# Side-chain swaps in a nanobody against an ArnR1-like protein

The target is an ArnR1-like winged helix-turn-helix domain-containing protein.

Target sequence: MAEDEIKSKGIVFYVLCRLHELCIAMPELASTSDEIAPKIDLPKEQTLEALYKLESESLITTIEVEGKKKFYLTSKGILAACSVFT

Starting nanobody, numbered sequentially: QVQLVESGGGLVQPGGSLRLSCAASGSISNILMWGWYRQAPGEQRESVASMMIDGSAHYADSVKGRFTISRDNAKNTVALQMNSLKPEDTAVYYCHAIALARGRFYNYWGQGTQVTVSS

Folding the sequences together gives this model.
């Protein structure tokens, strides 16, 4: 991924990498946007926007628990989060 | 080593204005987001305003219309103009930046500046 594209998508990629650091990678650890935002030092609205973009690229997926949407990494998301900038 | 340094805090009457400034000491590049957070005693730190690298800004509902975030990319500074201040705005205000450097993401925090709104 070109450096300019990383800058333009930087916060989305930041969220991806922080989900990986938090081990949010299985249904048992799936988390709401309100739970994720404070853990990654990002405002709630920017967090939710980034999560939807990650979902649209199949890097995370959702489950519904007690009427709340929870997010966790897919296998594709885990591999993407492990990528190093070149 | 990069440090964020806030200035402009102080004591002000209700309805007054303050302008907070934050500057990075040292070299910082690829700032993806500037943010202002605040924390009142006994409360959790909350986001007040943020500005993304593309220039778009977001505000907490409690400050919308009263506070304005702005930045100077040439000086690597961010400011928060706070108008129509209320006693509930009393808090320590923290500057925050998320940056990308050498393939890593960094969160930088300032030490905080006190804002007190009181009669």
């Amino acid at each position: 991924m070109a450096e300019d594209e990383i800058k333009s998508k930087g916060i989305v990629f930041y969220v991806l990498c922080r989900l990986h650091e938090l081990c949010i990678a299985m249904p048992e650890l799936a988390s709401t946007s309100d739970e994720i935002a404070p853990k990654i030092d990002l405002p709630k609205e920017q967090t939710l926007e980034a999560l939807y973009k990650l979902e649209s690229e199949s890097l995370i997926t959702t489950i519904e628990v007690e009427g709340k949407k929870k997010f966790y990494l897919t296998s594709k998301g885990i591999l993407a989060a492990c990528s190093v900038f070149t | 080593q990069v440090q964020l340094v806030e200035s402009g805090g102080g004591l002000v009457q209700p309805g007054g204005s303050l302008r907070l400034s934050c500057a990075a000491s040292g070299s910082i590049s690829n700032i993806l987001m500037w943010g202002w957070y605040r924390q009142a005693p006994g409360e959790q730190r909350e986001s007040v305003a943020s500005m993304m690298i593309d220039g778009s800004a977001h505000y907490a509902d409690s400050v919308k219309g009263r506070f304005t975030i702005s930045r100077d990319n040439a000086k690597n500074t961010v400011a928060l103009q706070m108008n129509s201040l209320k006693p509930e705005d009393t808090a320590v205000y923290y500057c925050h930046a998320i940056a990308l450097a050498r393939g890593r993401f960094y969160n930088y925090w300032g030490q905080g500046t006190q804002v007190t709104v009181s009669s």

All structures and binding effects described here are computed, not measured.

## Leu32Ile

The starting design is the current lead, and its CDR1 residue Leu32 rests against helical Gly10 and Ile11 of the target. With isoleucine there, predicted engagement of the target wanes sharply. No reliable placement emerges, so the cause is uncertain, though branching nearer the backbone may fit poorly in this particular design.

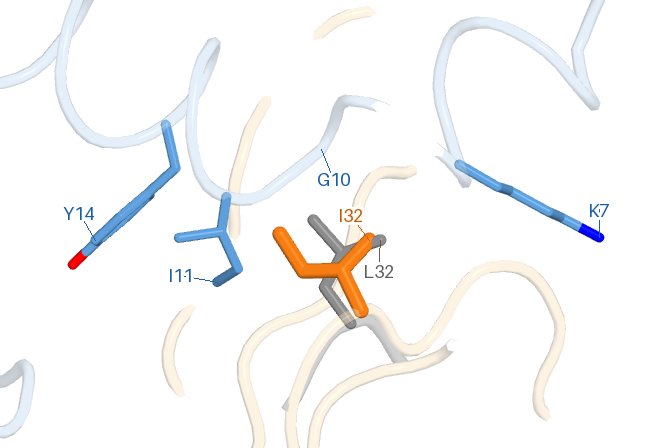
Leu32Ile near target Gly10 and Ile11, with the old side chain gray, the new one orange and target residues blue. These views use one predicted model apiece and draw its polar contacts as dashes; the text goes by what most predictions agree on, which may be fewer bonds.

## His58Tyr and Ile98Met

The binder's His58 (CDR2) touches target Gln46, and its Ile98 (CDR3) meets target Tyr14. With these swapped to tyrosine and methionine, the variant is expected to bind far more weakly than the current lead. Its position is unresolved, and neither swap can be blamed individually.

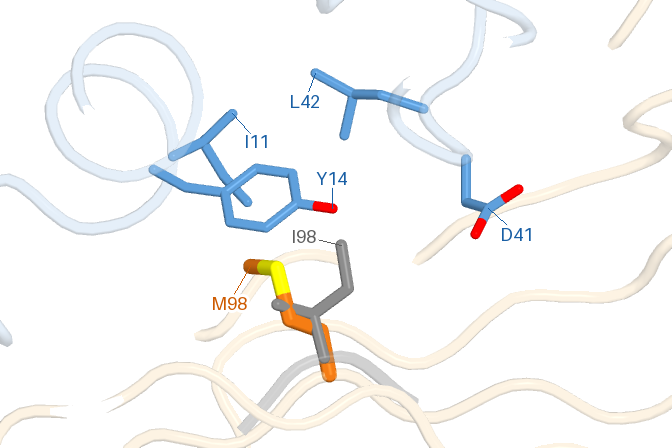
Ile98Met near target Ile11, Tyr14, Asp41 and Leu42.

## Phe105Tyr

Phe105 in CDR3 lies against the target's helical Phe13, Tyr14 and Cys17. If it becomes tyrosine, the complex is expected to form less readily. The modelled arrangement is unreliable, but the added hydroxyl may be unwelcome on this largely nonpolar patch.

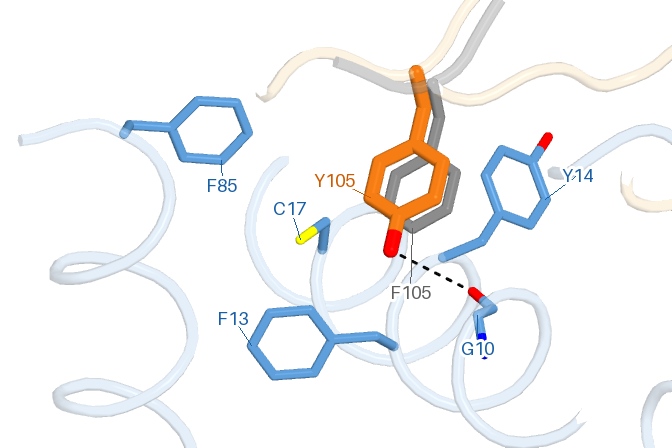
Phe105Tyr near target Phe13, Tyr14 and Cys17.

## Phe105His

Histidine now replaces the same binder ring beside target Phe13, Tyr14 and Cys17. What this produces is much weaker predicted binding, with no dependable geometry. A smaller, more polar ring probably covers the patch poorly.

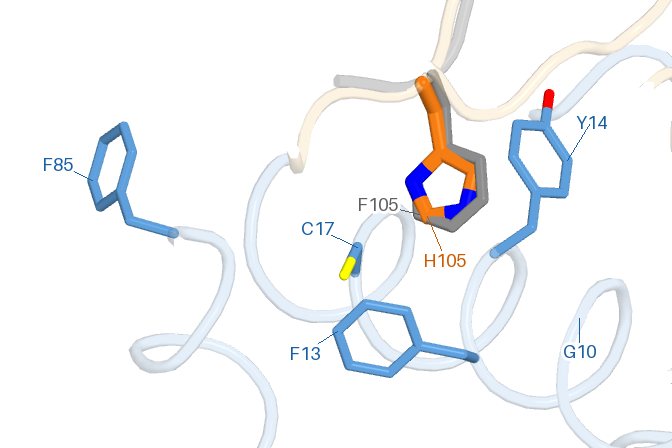
Phe105His near target Phe13, Tyr14 and Cys17.

## Leu100Arg

Leu100 in CDR3 only grazes target Ile6. Judged against the current lead, arginine here confers essentially no change in predicted binding. It reaches target Phe13, perhaps through its long aliphatic stem, but the contact brings no evident benefit and the swap is not kept.

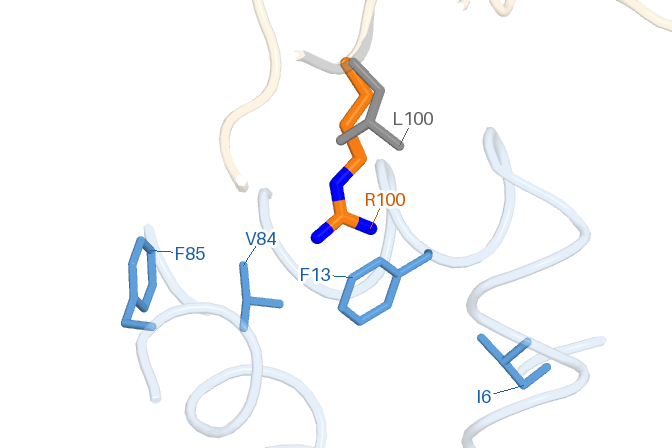
Leu100Arg near target Ile6 and Phe13.

## Ser50Val

Ser50 in CDR2 hydrogen-bonds to target Gln46. Predicted binding strength for the valine variant seems far lower than for the current lead. No trustworthy complex results. Valine lacks the hydroxyl and adds bulk, either of which could matter.

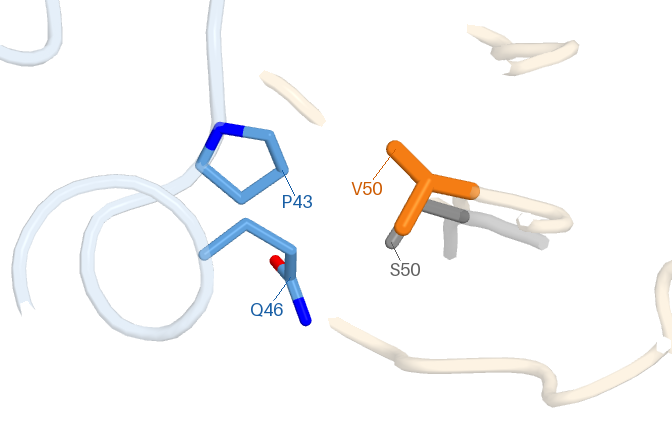
Ser50Val near target Pro43 and Gln46.

## Ile98Ser

This swap puts serine where the binder's Ile98 leans on target Tyr14. Modelled engagement of the target falls steeply, and the nanobody finds no convincing position. A short polar side chain probably leaves the tyrosine ring without hydrophobic cover.

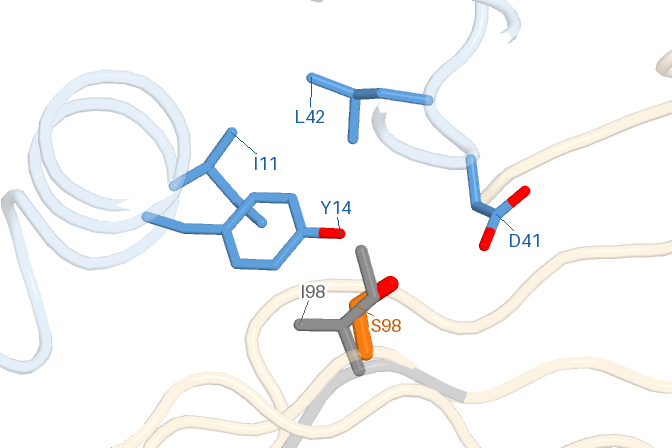
Ile98Ser laid onto the earlier design's pose, near target Ile11 and Tyr14.

## Ser50Glu and Ile53Val

Both swaps fall in CDR2, where Ser50 bonds to target Gln46 and Ile53 brushes target Lys7. The variant is predicted to show weaker binding than the current lead. Its contacts cannot be trusted. Glutamate may be too large or too charged for the serine's place, but the swaps' effects cannot be separated.

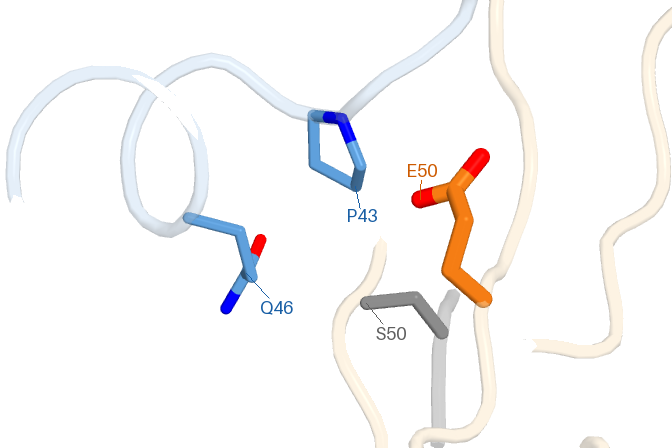
Ser50Glu near target Pro43 and Gln46.

## Gly103Arg

Gly103 in CDR3 makes only glancing contact with Phe85, near the target's C-terminus. If it becomes arginine, the complex is predicted to form more readily. Arg103 lies against Phe85 and hydrogen-bonds to its backbone, probably supplying reach and hydrogen-bond donors that glycine cannot. This variant becomes the current lead.

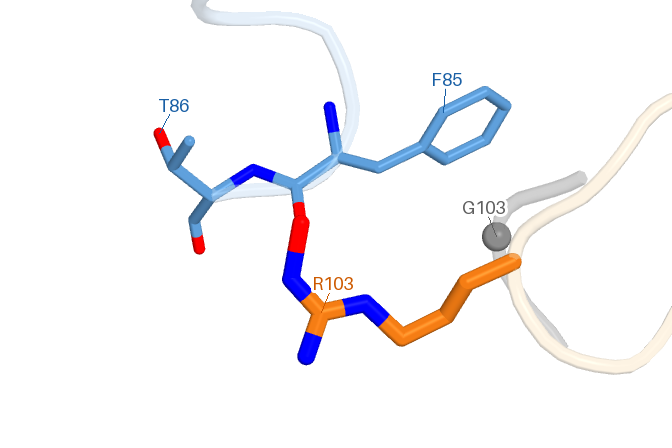
Gly103Arg near target Phe85 and Thr86.

## Ser56Arg and Leu100Trp

In the current lead, Ser56 (CDR2) has no lasting target contact, while Leu100 (CDR3) now rests on target Phe85. What arginine and tryptophan at these sites produce is tighter predicted binding, and both are carried forward.

Arg56 forms a salt bridge with target Glu49, and Trp100 spreads across the target's nonpolar Met1, Ile6 and Val84. Either could explain the gain. Meanwhile, binder His58 trades a hydrogen bond to target Gln46 for contact with Glu45, and binder Arg103 shifts its contact and backbone bond from target Phe85 to Thr86.

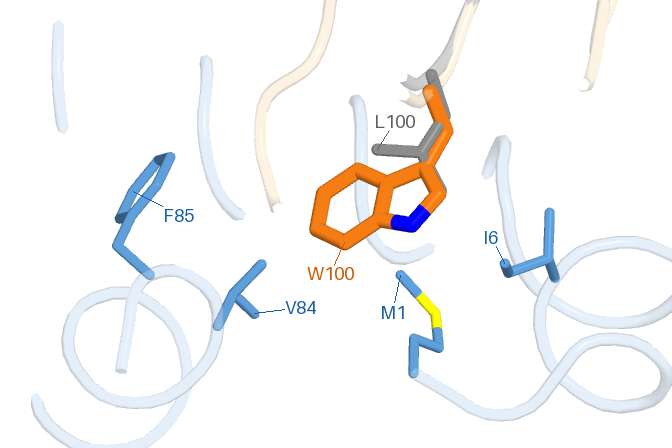
Leu100Trp near target Met1, Ile6, Val84 and Phe85.

## Leu32Phe and Phe105Ser

The binder's Leu32 sits against target Gly10 and Ile11, and its Phe105 against target Phe13, Tyr14 and Cys17. Judged against the current lead, phenylalanine at 32 with serine at 105 confers greatly diminished predicted binding. No credible complex appears. Crowding at the first site and lost hydrophobic cover at the second are both plausible.

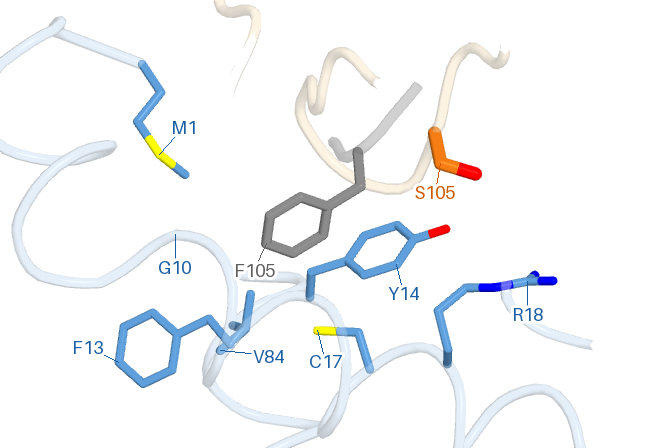
Phe105Ser near target Phe13, Tyr14 and Cys17.

## Ile98Val and Phe105Lys

In CDR3, Ile98 now contacts target Ile11 as well as Tyr14, and Phe105 still covers target Phe13, Tyr14 and Cys17. With valine and lysine in their places, predicted binding strength seems far lower than for the current lead. Placement is again doubtful. A charge on the nonpolar patch may be costly, though the shorter valine could also contribute.

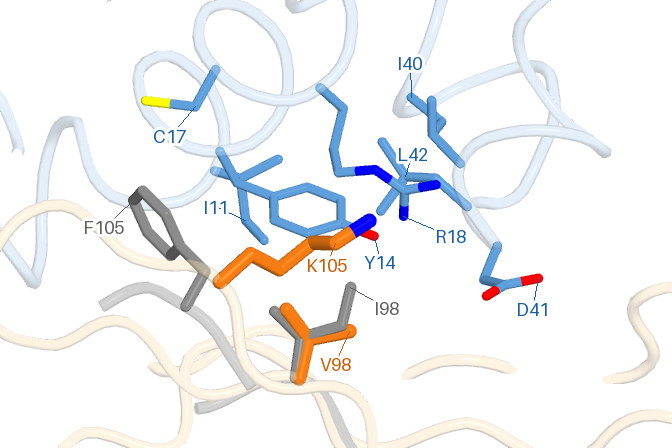
Phe105Lys and Ile98Val laid onto the earlier design's pose, near target Ile11, Tyr14 and Cys17.

## Asn30Ile

Asn30 in CDR1 makes no consistent contact with the target. With isoleucine there, predicted engagement intensifies, and the variant becomes the current lead. Ile30 skims target Glu3, Ile6 and Lys7, while binder Arg103 keeps its backbone bond to target Thr86 but no longer rests against it. Added nonpolar surface may help, but such light contacts do not fully explain the gain.

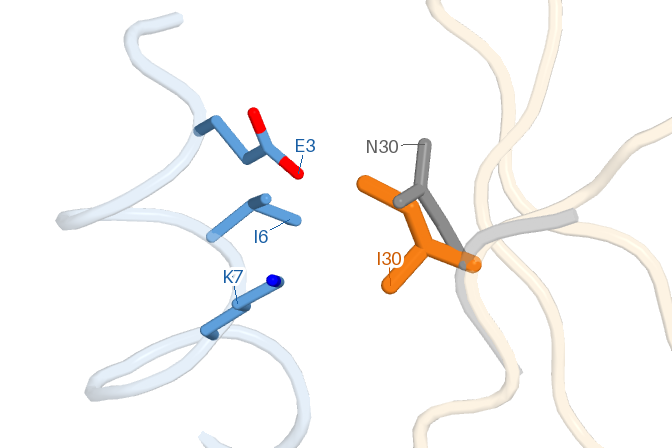
Asn30Ile near target Glu3, Ile6 and Lys7.

## Leu32Ile and Trp100Ile

The binder's Leu32 now touches target Ile6, Gly10 and Ile11, and its Trp100 covers target Met1, Ile6 and Val84. With isoleucine at both sites, the variant is expected to bind on par with the current lead, which stays in place.

Ile32 keeps target Gly10 and Ile11, while Ile100 meets target Ile6 and Phe85. Binder Met33 gains target Ile11 and Gln46, binder Arg103 regains Phe85, and binder Ile98 loses Ile11. These shifts may offset one another. Leu32Ile alone fared badly in the starting design, so its cost apparently depends on the surrounding residues.

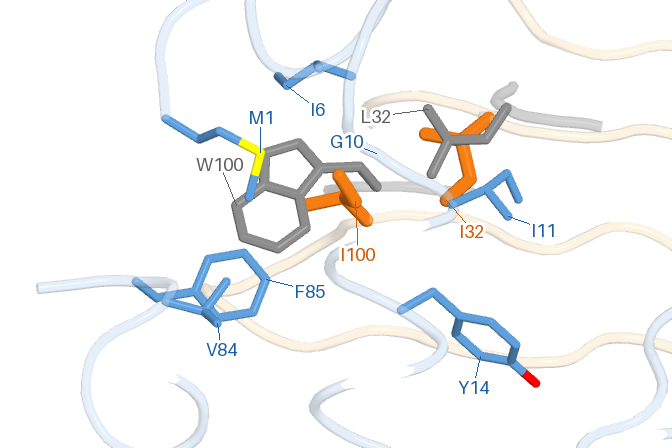
Leu32Ile and Trp100Ile near target Ile6, Gly10, Ile11 and Phe85.

## Leu32Tyr

Tyrosine takes the place of binder Leu32 against target Ile6, Gly10 and Ile11. With this swap, the complex is expected to form far less readily, and no firm arrangement emerges. Glycine lets a partner approach the helix closely, probably leaving too little room for an aromatic ring.

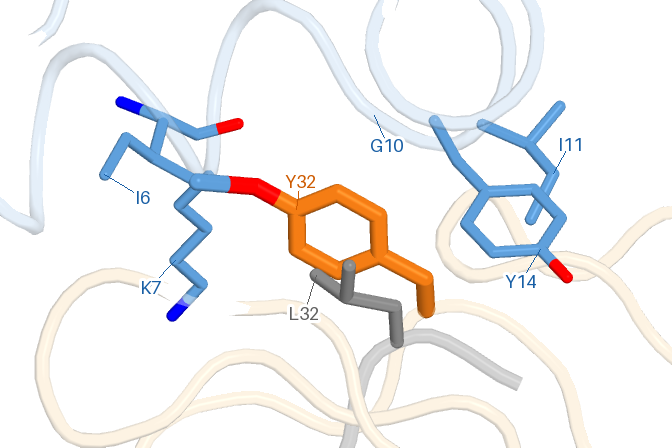
Leu32Tyr near target Ile6, Gly10 and Ile11.

## Met52Ile

Met52 in CDR2 leans on target Ile11. What isoleucine produces here is roughly unaltered predicted binding, and the swap is not kept. Ile52 only brushes target Ile11 and Gln46, but binder Met33 picks up both while leaving target Pro43, which may compensate.

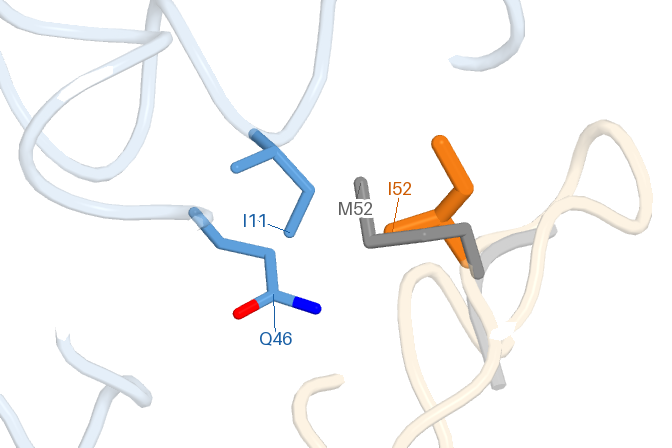
Met52Ile near target Ile11 and Gln46.

## Leu32Ala and Ile53Val

The binder's Leu32 contacts target Ile6, Gly10 and Ile11, and its Ile53 now rests on target Lys7. Judged against the current lead, shortening them to alanine and valine confers much weaker predicted binding.

Ala32 merely grazes target Ile6 and Ile11, and Val53 skims Ile6, Lys7 and Gly10. Target Ile11 also loses binder Ile98 while gaining Met33. Looser packing along the helix is the likely cause, though neither swap is isolated.

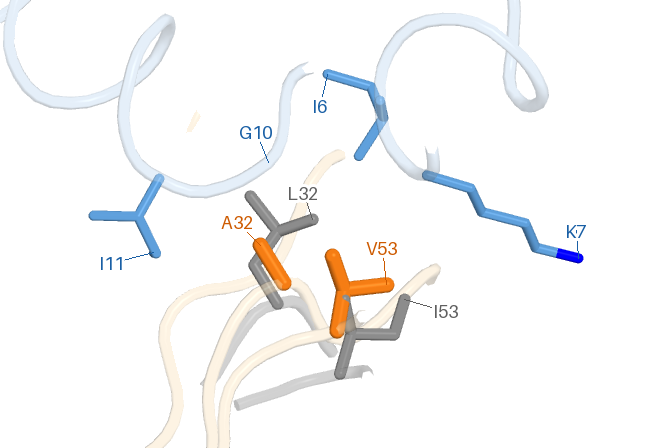
Leu32Ala and Ile53Val near target Ile6, Lys7, Gly10 and Ile11.

## The resulting design

The best design carries Asn30Ile, Ser56Arg, Leu100Trp and Gly103Arg. It is predicted to bind far better than the start, with a confidently modelled interface.

Final sequence: QVQLVESGGGLVQPGGSLRLSCAASGSISIILMWGWYRQAPGEQRESVASMMIDGRAHYADSVKGRFTISRDNAKNTVALQMNSLKPEDTAVYYCHAIAWARRRFYNYWGQGTQVTVSS

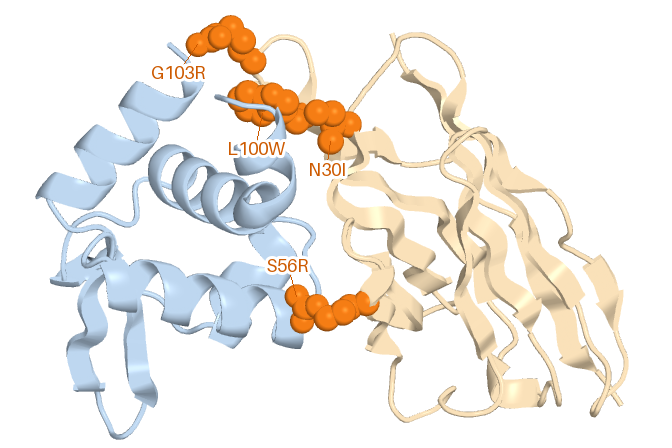
The whole final complex, with the target pale blue, the binder pale orange and side chains that differ from the start as orange spheres.

## What this target wants

The predictions favor close hydrophobic coverage of the target's helical face from Ile6 to Cys17. On the binder, that means a medium aliphatic residue at 32, most reliably leucine, with isoleucine at 98 and phenylalanine at 105. Binder Asn107 adds a hydrogen bond to target Tyr14.

The target's Asp41 to Pro43 loop meets binder Met33, Ser47, His96 and Trp109. Target Asp41 also hydrogen-bonds through its backbone to binder Tyr37 and forms a salt bridge with binder Arg45. None of these positions is varied, so their preferences remain untested.

Predicted gains come from binder positions with little initial contact: isoleucine at 30, arginine at 103 toward the target's C-terminal backbone, and arginine at 56 facing target Glu49, introduced together with tryptophan at 100. Positions 52 and 100 appear to tolerate some variety.

The predictions argue against aromatic rings at binder position 32 and polar side chains at 98 or 105, and, less directly, against shrinking 32 and 53 together. They also favor keeping serine at 50, although its hydrogen bond to target Gln46 is not among the final contacts.